Scientist: This site on the transcription antitermination protein NusB, from Candidatus Paracaedibacteraceae, mixes aromatic and aliphatic side chains with charges of both signs. How does a binder cover the greasy parts without stranding the polar ones? Our starting point is a 79-residue minibinder.

Target: MTNAKTITLKGRSAARLAAVQAMYQIDIEPTDPRIVIGQFISLRFKKPEQYHMKNPDISLFETLVIETLANKNQYDDFITQVLSRDWTLDRLESVLKSILRCGVCELDQQRETPKAVIINEYVNLTKTFYDGQEPGFINASLDKLAQMLER

Starting binder: HKTAEELFKGASPETRVHLLFMLLANFKIKLTPESMEVSEAFSRGEISYEELVRRIARVSGRSEEEVKRVIEEFFKLIQ

Co-folded model of the target and the binder:
């Protein structure tokens, strides 16, 4: 068991964290993404400091949730292609899957944001959840996905 | 008048997920094989209030009383 320092995410970084959590929620209980977005805005974003967030970028959050879910099958196929033979998508922990799904979505759709910024953001986000090999795994996976997406 | 345990038993799937991520942040819990098992069981509604409290206390090194207080405050704030 490990404890780690709490990091407060702001703006676009907070939006990415929230989108990962929303995709996790949809995995547990599939529903219309607009309903989940509304719940986050009306519940979590009223007091975001409880989730170590400040001033989340609502537009980026909405875009990530909607587009990640809309393209989930395609993005899952891309993720599966970059996993090593010892990993399958179904064997990944659900938070880790959600990180990869949002990450590939942002790489695919946010082309004006430098890929290094996107990759670093999801690696840093992964560090809020994991102390082990997972941040390095996310870094390597998203780097391969960026190459696949011609970024 | 409802206790945190009663509110927990009636919690929707989305409320359980919101509580999960608040507990991870508040108690600085990292996802390890043990805590991942707890988190997934909790998110699916497969874990009792008393078991959640016990497991969070164990993983975080905090008392069950402190965990209960945090959960109670969560339910007060979403009211």

Colleague: We can compare each design with the baseline, the best binder so far. All structures and changes in binding here are predictions, not measurements.

Scientist: Do the binder edits M22→R and E34→R weaken the interaction?

Colleague: Yes, the predicted interaction is far weaker. M22 rests against target Y51, while E34 has no steady partner. The variant cannot be placed reliably, so its contacts offer no explanation.

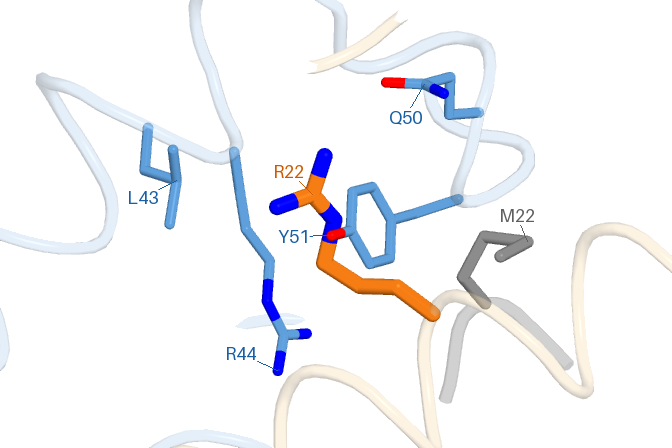
M22→R laid onto the earlier pose near target L43, R44, Q50 and Y51, with the old side chain gray, the new one orange and target residues blue. Each close-up shows one of several predicted models, with close polar atoms joined by dashes; the text goes by what most predictions agree on, which may be fewer bonds.

Scientist: Do H18→E and L77→R tend to improve or spoil binding?

Colleague: They greatly improve predicted binding, and both enter the baseline. H18 touches target F40 and L43 and hydrogen-bonds to target R44. In a shifted pose, E18 forms a salt bridge with that arginine, hydrogen-bonds to target Q21 and meets target Y51. L77 only leans on target Q50, whereas R77 hydrogen-bonds to its backbone and to target H52. Better polar pairing at either position could explain the gain.

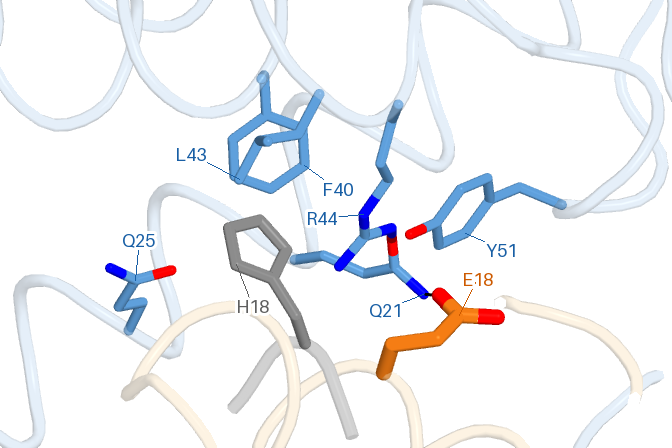
H18→E among target Q21, F40, L43, R44 and Y51.

Scientist: Will the target be bound less tightly after P13→L and L31→P?

Colleague: No, far more tightly in the prediction, so both are kept. P13 only grazes target Q25 and E29, while leucine settles against them. In the binder's loop, P31 retains leucine's contacts with target E93, Y130 and E134 but loses L96. Fuller packing at 13 or a stiffer loop may be responsible.

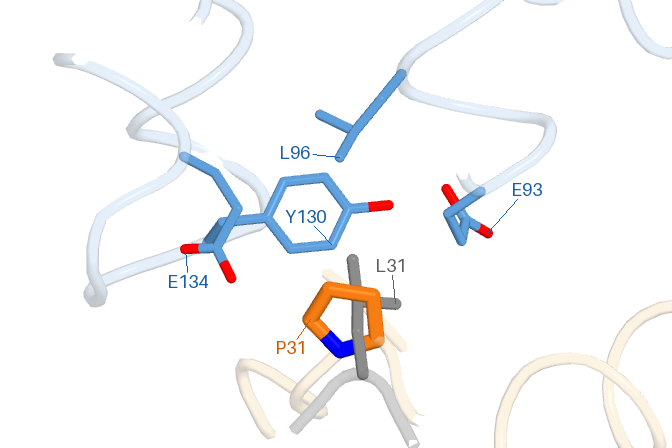
L31→P beside target E93, L96, Y130 and E134.

Scientist: Should I expect F21→S and R44→D to leave binding intact, or change it?

Colleague: Expect a large change for the worse. F21 nestles among target L17, V20, Q21, Y24, V95 and F129, and binder R44 hydrogen-bonds to the backbone of target I28. No reliable pose emerges, but serine presumably cannot fill that pocket, and aspartate cannot donate that bond.

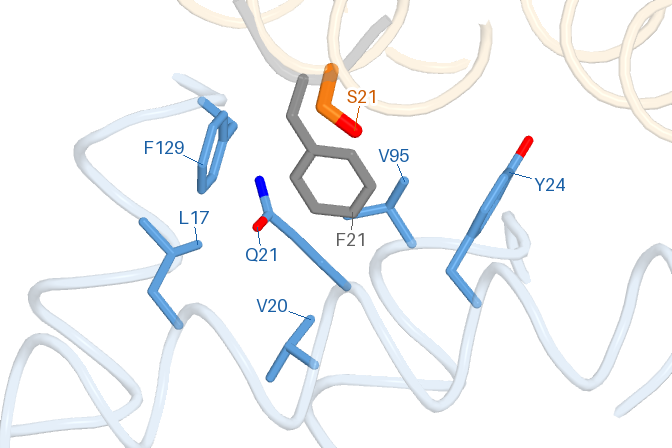
F21→S laid onto the earlier pose among target L17, V20, Q21, Y24, V95 and F129.

Scientist: Would a design with K28→R and P31→E lose its grip?

Colleague: Yes, its modelled grip loosens sharply. R28 keeps lysine's hydrogen bond to the backbone of target K127 and its contact with D131, but leaves target T128, F129 and Y130. E31 loses proline's contacts, perhaps repelled by target E93 and E134.

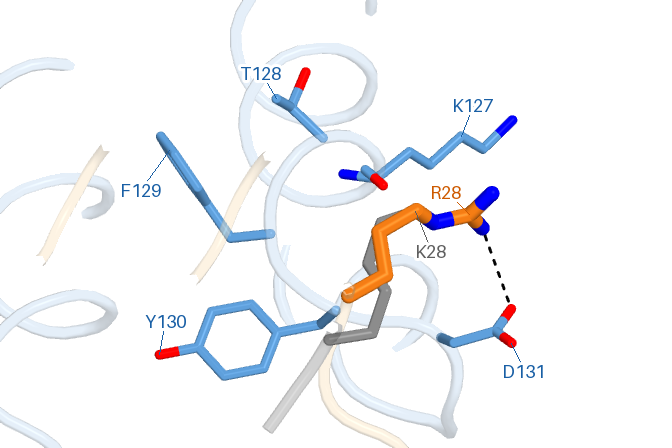
K28→R beside target K127, T128, F129, Y130 and D131.

Scientist: Does E14→F weaken the interaction?

Colleague: No, the computed interaction tightens, and F14 joins the baseline. The glutamate's salt bridge with target R44 gives way to a ring lying against target Q39, F40, L43 and R44. Covering this partly greasy patch seems worth more than the charge pair, especially as binder E18 still pairs with the arginine.

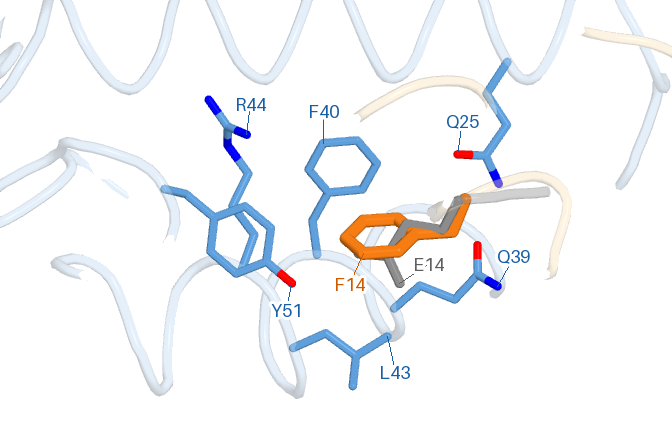
E14→F near target Q39, F40, L43 and R44.

Scientist: Do M36→L and R44→E improve binding or spoil it?

Colleague: They are predicted to spoil it badly. L36 touches target E93 as methionine does, but binder E44 loses arginine's hydrogen bond to the backbone of target I28. That loss is a plausible cause, though the edits are not separated.

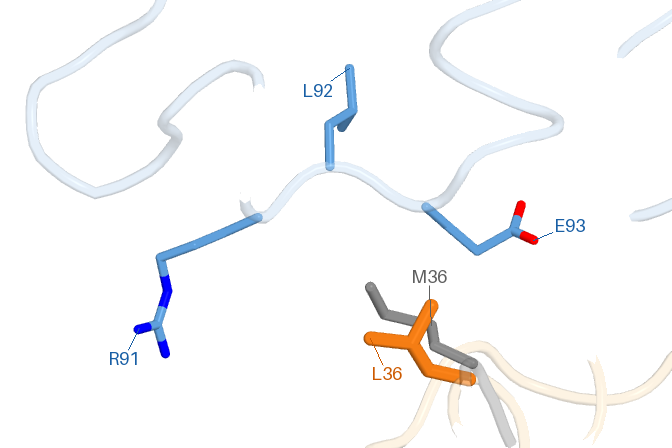
M36→L near target R91, L92 and E93.

Scientist: Will the target be held less tightly after A25→E and K28→R?

Colleague: No, about equally tightly by prediction, so the baseline stands. E25 adds target T128 to alanine's contact with F129. R28 gains a salt bridge with target D131 but loses Y130, and these exchanges bring no evident benefit.

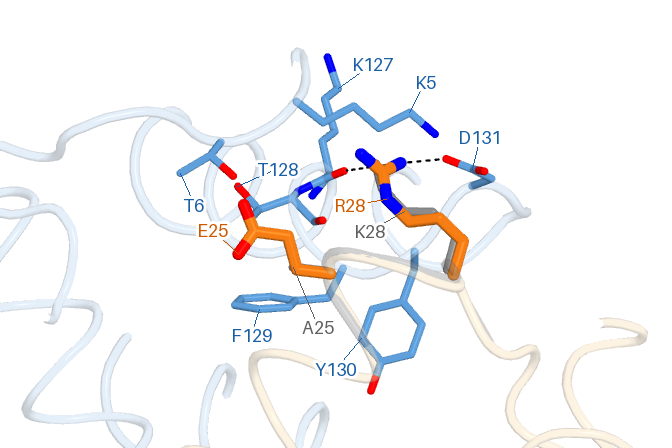
A25→E and K28→R near target K127, T128, F129, Y130 and D131.

Scientist: Should K28→R with Q79→F leave binding intact?

Colleague: Yes, predicted binding is intact, and neither edit is kept. R28 preserves lysine's packing, moves its hydrogen bond from the backbone of target K127 to that of T128, and pairs with target D131. Q79 only brushes target Q50, and F79 finds no lasting partner. Since R28 is tolerated in two designs, P31→E looks the likelier cause of the earlier loss.

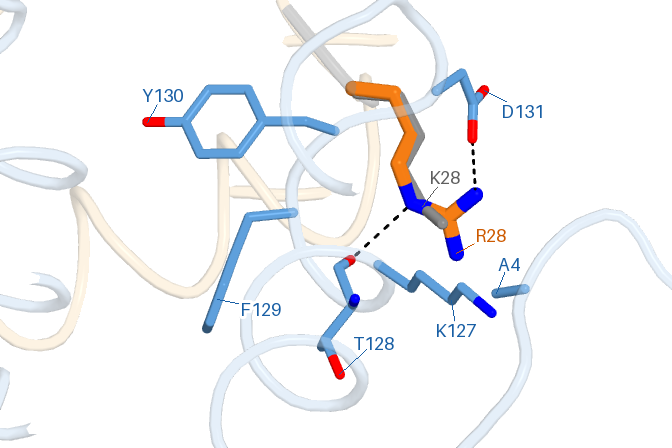
K28→R near target K127, T128, F129, Y130 and D131.

Scientist: Would the binder lose grip with L13→G and L24→I?

Colleague: Yes, its computed grip is far looser, and the pose is different. L13 lies against target Q25 and E29, and L24 against target V95 and F129. Afterwards, the G13 backbone hydrogen-bonds to target Y51 and H52, while I24 scarcely reaches target Y24. Flexible glycine and beta-branched isoleucine both suit a helix less well than leucine, so either could upset the fit.

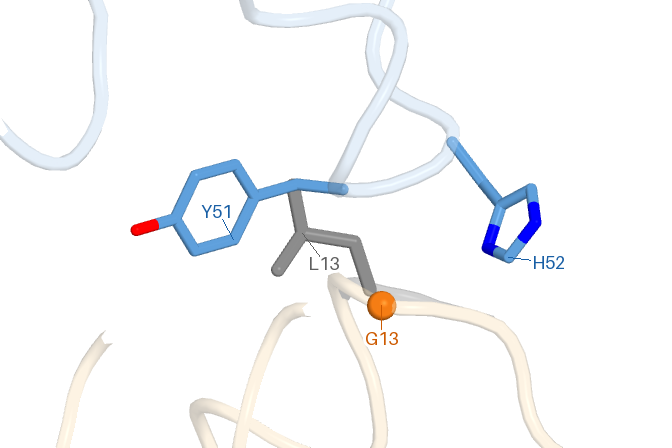
L13→G near target Y51 and H52, with the old binder laid onto the new pose.

Scientist: Do E18→D and I29→A weaken the interaction?

Colleague: Yes, they weaken it in the prediction. D18 keeps the salt bridge with target R44 but loses the hydrogen bond to target Q21, probably because it is one carbon shorter. Binder position 29 hardly touches the target either way, although binder K28 and R77 also lose contacts.

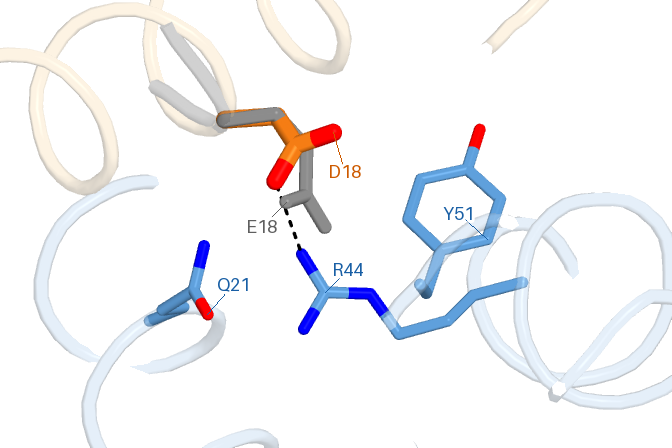
E18→D beside target Q21, R44 and Y51.

Scientist: Does R77→H tend to improve or spoil binding?

Colleague: It seems to do neither, as modelled. Histidine gives up arginine's packing against target Q50 and H52 and its bond to the Q50 backbone. Its own backbone still bonds to Q50, and that of binder I78 now does too, perhaps compensating.

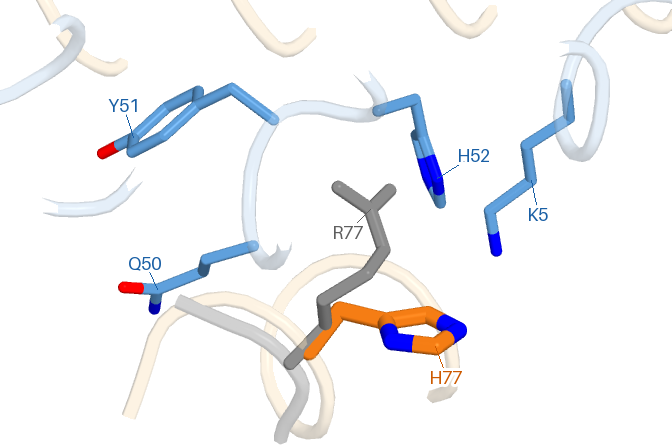
R77→H near target K5, Q50, Y51 and H52.

Scientist: Will the target be bound less tightly after R77→F?

Colleague: No, the predicted hold is about equal, so R77 stays. Phenylalanine loses the hydrogen bonds but rests against target M1, Q50 and H52. Those bonds therefore appear replaceable.

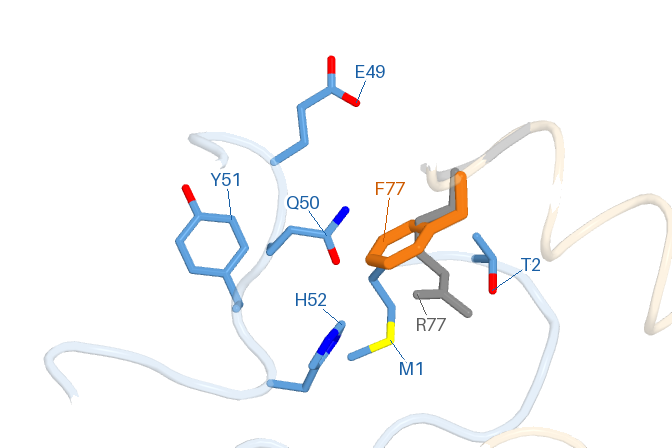
R77→F near target M1, Q50 and H52.

Scientist: Should I expect F14→V and V17→L to change binding?

Colleague: Yes, expect it to be much worse. Valine only skims target Q25, Q39 and R44, abandoning the ring's contacts with target F40 and L43. L17 still meets target Y24 and Q25, but binder F21, L24 and S43 each lose some packing. Too little bulk at 14, too much at 17, or both could be responsible.

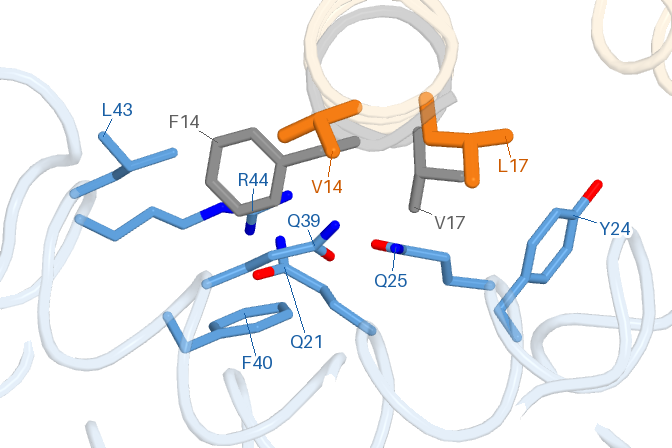
F14→V and V17→L near target Y24, Q25, Q39, F40, L43 and R44.

Scientist: Would the M36→E design lose grip?

Colleague: No, its modelled grip stays about the same, and M36 remains. Glutamate still touches target E93, bringing like charges together, but new hydrogen bonds to target S94 may offset the repulsion. This tolerance hints that R44→E, rather than M36→L, is the costly edit in that earlier pair.

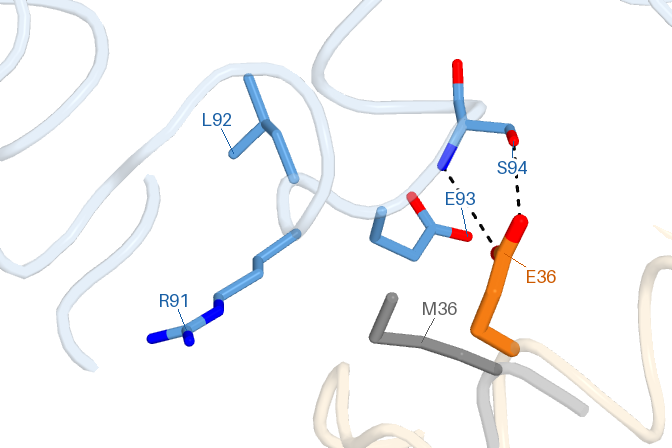
M36→E beside target R91, L92, E93 and S94.

Scientist: Do R77→E and Q79→N weaken the interaction?

Colleague: No, the predicted interaction is essentially unaffected, and the baseline holds. E77 hydrogen-bonds to target H52 instead of Q50, while N79, like glutamine, only brushes target Q50. Positive charge at 77 seems unnecessary.

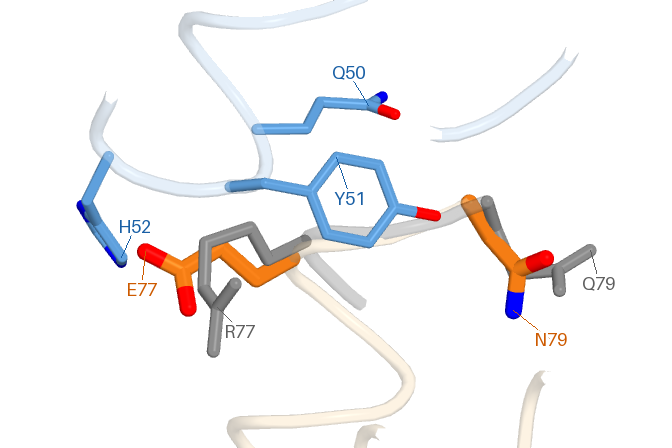
R77→E and Q79→N near target Q50, Y51 and H52.

Scientist: Does F21→T improve binding or spoil it?

Colleague: It spoils predicted binding. Threonine hydrogen-bonds to target Q21 and still touches F129, but no longer reaches target V20, Y24 or V95. Binder L24 also parts from target F129. A new hydrogen bond apparently cannot repay the loss of a large, well-enclosed ring.

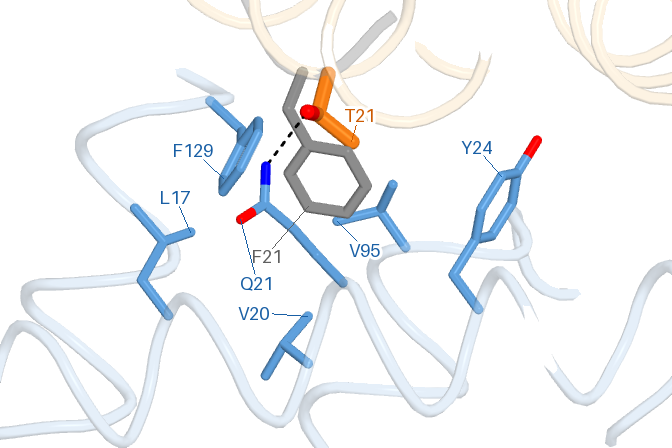
F21→T among target V20, Q21, Y24, V95 and F129.

Scientist: Will the target be held less tightly after V17→M and R77→T?

Colleague: Yes, less tightly, as computed. M17 touches target Y24 and Q25 as valine does, and T77 keeps only its backbone's bond to target Q50. Meanwhile, binder F14, E18 and F21 lose their contacts with target R44, Q21 and V20, respectively. Given the tolerance at 77, crowding by methionine is plausible but unproven.

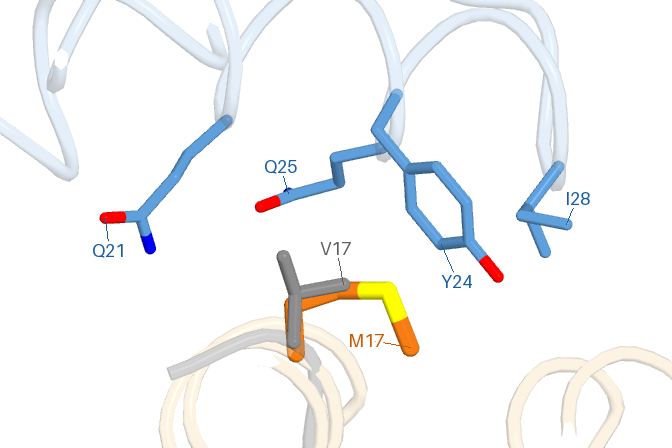
V17→M near target Q21, Y24, Q25 and I28.

Scientist: Which design is best overall?

Colleague: The one carrying P13→L, E14→F, H18→E, L31→P and L77→R. It is predicted to bind far better than the starting binder, with a confidently modelled interface.

Final binder: HKTAEELFKGASLFTRVELLFMLLANFKIKPTPESMEVSEAFSRGEISYEELVRRIARVSGRSEEEVKRVIEEFFKRIQ

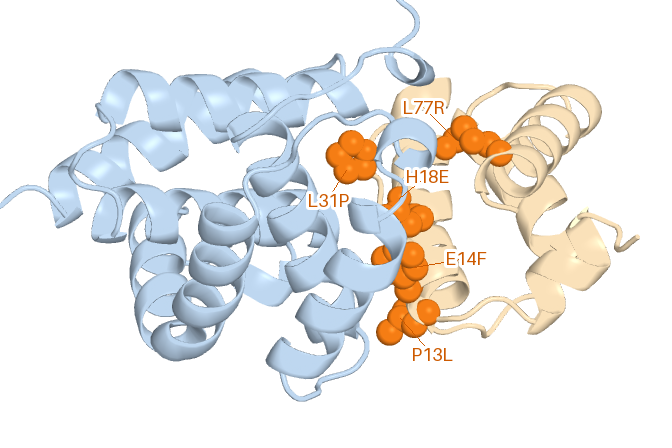
The final complex, with the target pale blue, the binder pale orange and side chains that differ from the start as orange spheres.

Scientist: What does this target want from a binder?

Colleague: The predictions favor two large hydrophobic anchors on the binder's second helix: F21 among target V20, Y24, V95 and F129, and F14 over target F40 and L43. Single edits support both. Between them, they favor a glutamate at 18, long enough to reach both target R44 and Q21.

That preference rests on paired edits, as do those for leucines at binder positions 13 and 24, a compact valine at 17, proline at 31, and a hydrogen-bond donor such as arginine at 44. Position 77 accepts varied chemistry, and 28 can take lysine or arginine. The predictions argue against shrinking the anchors and, more tentatively, against enlarging 17, shortening 18 or placing acids at 31 and 44.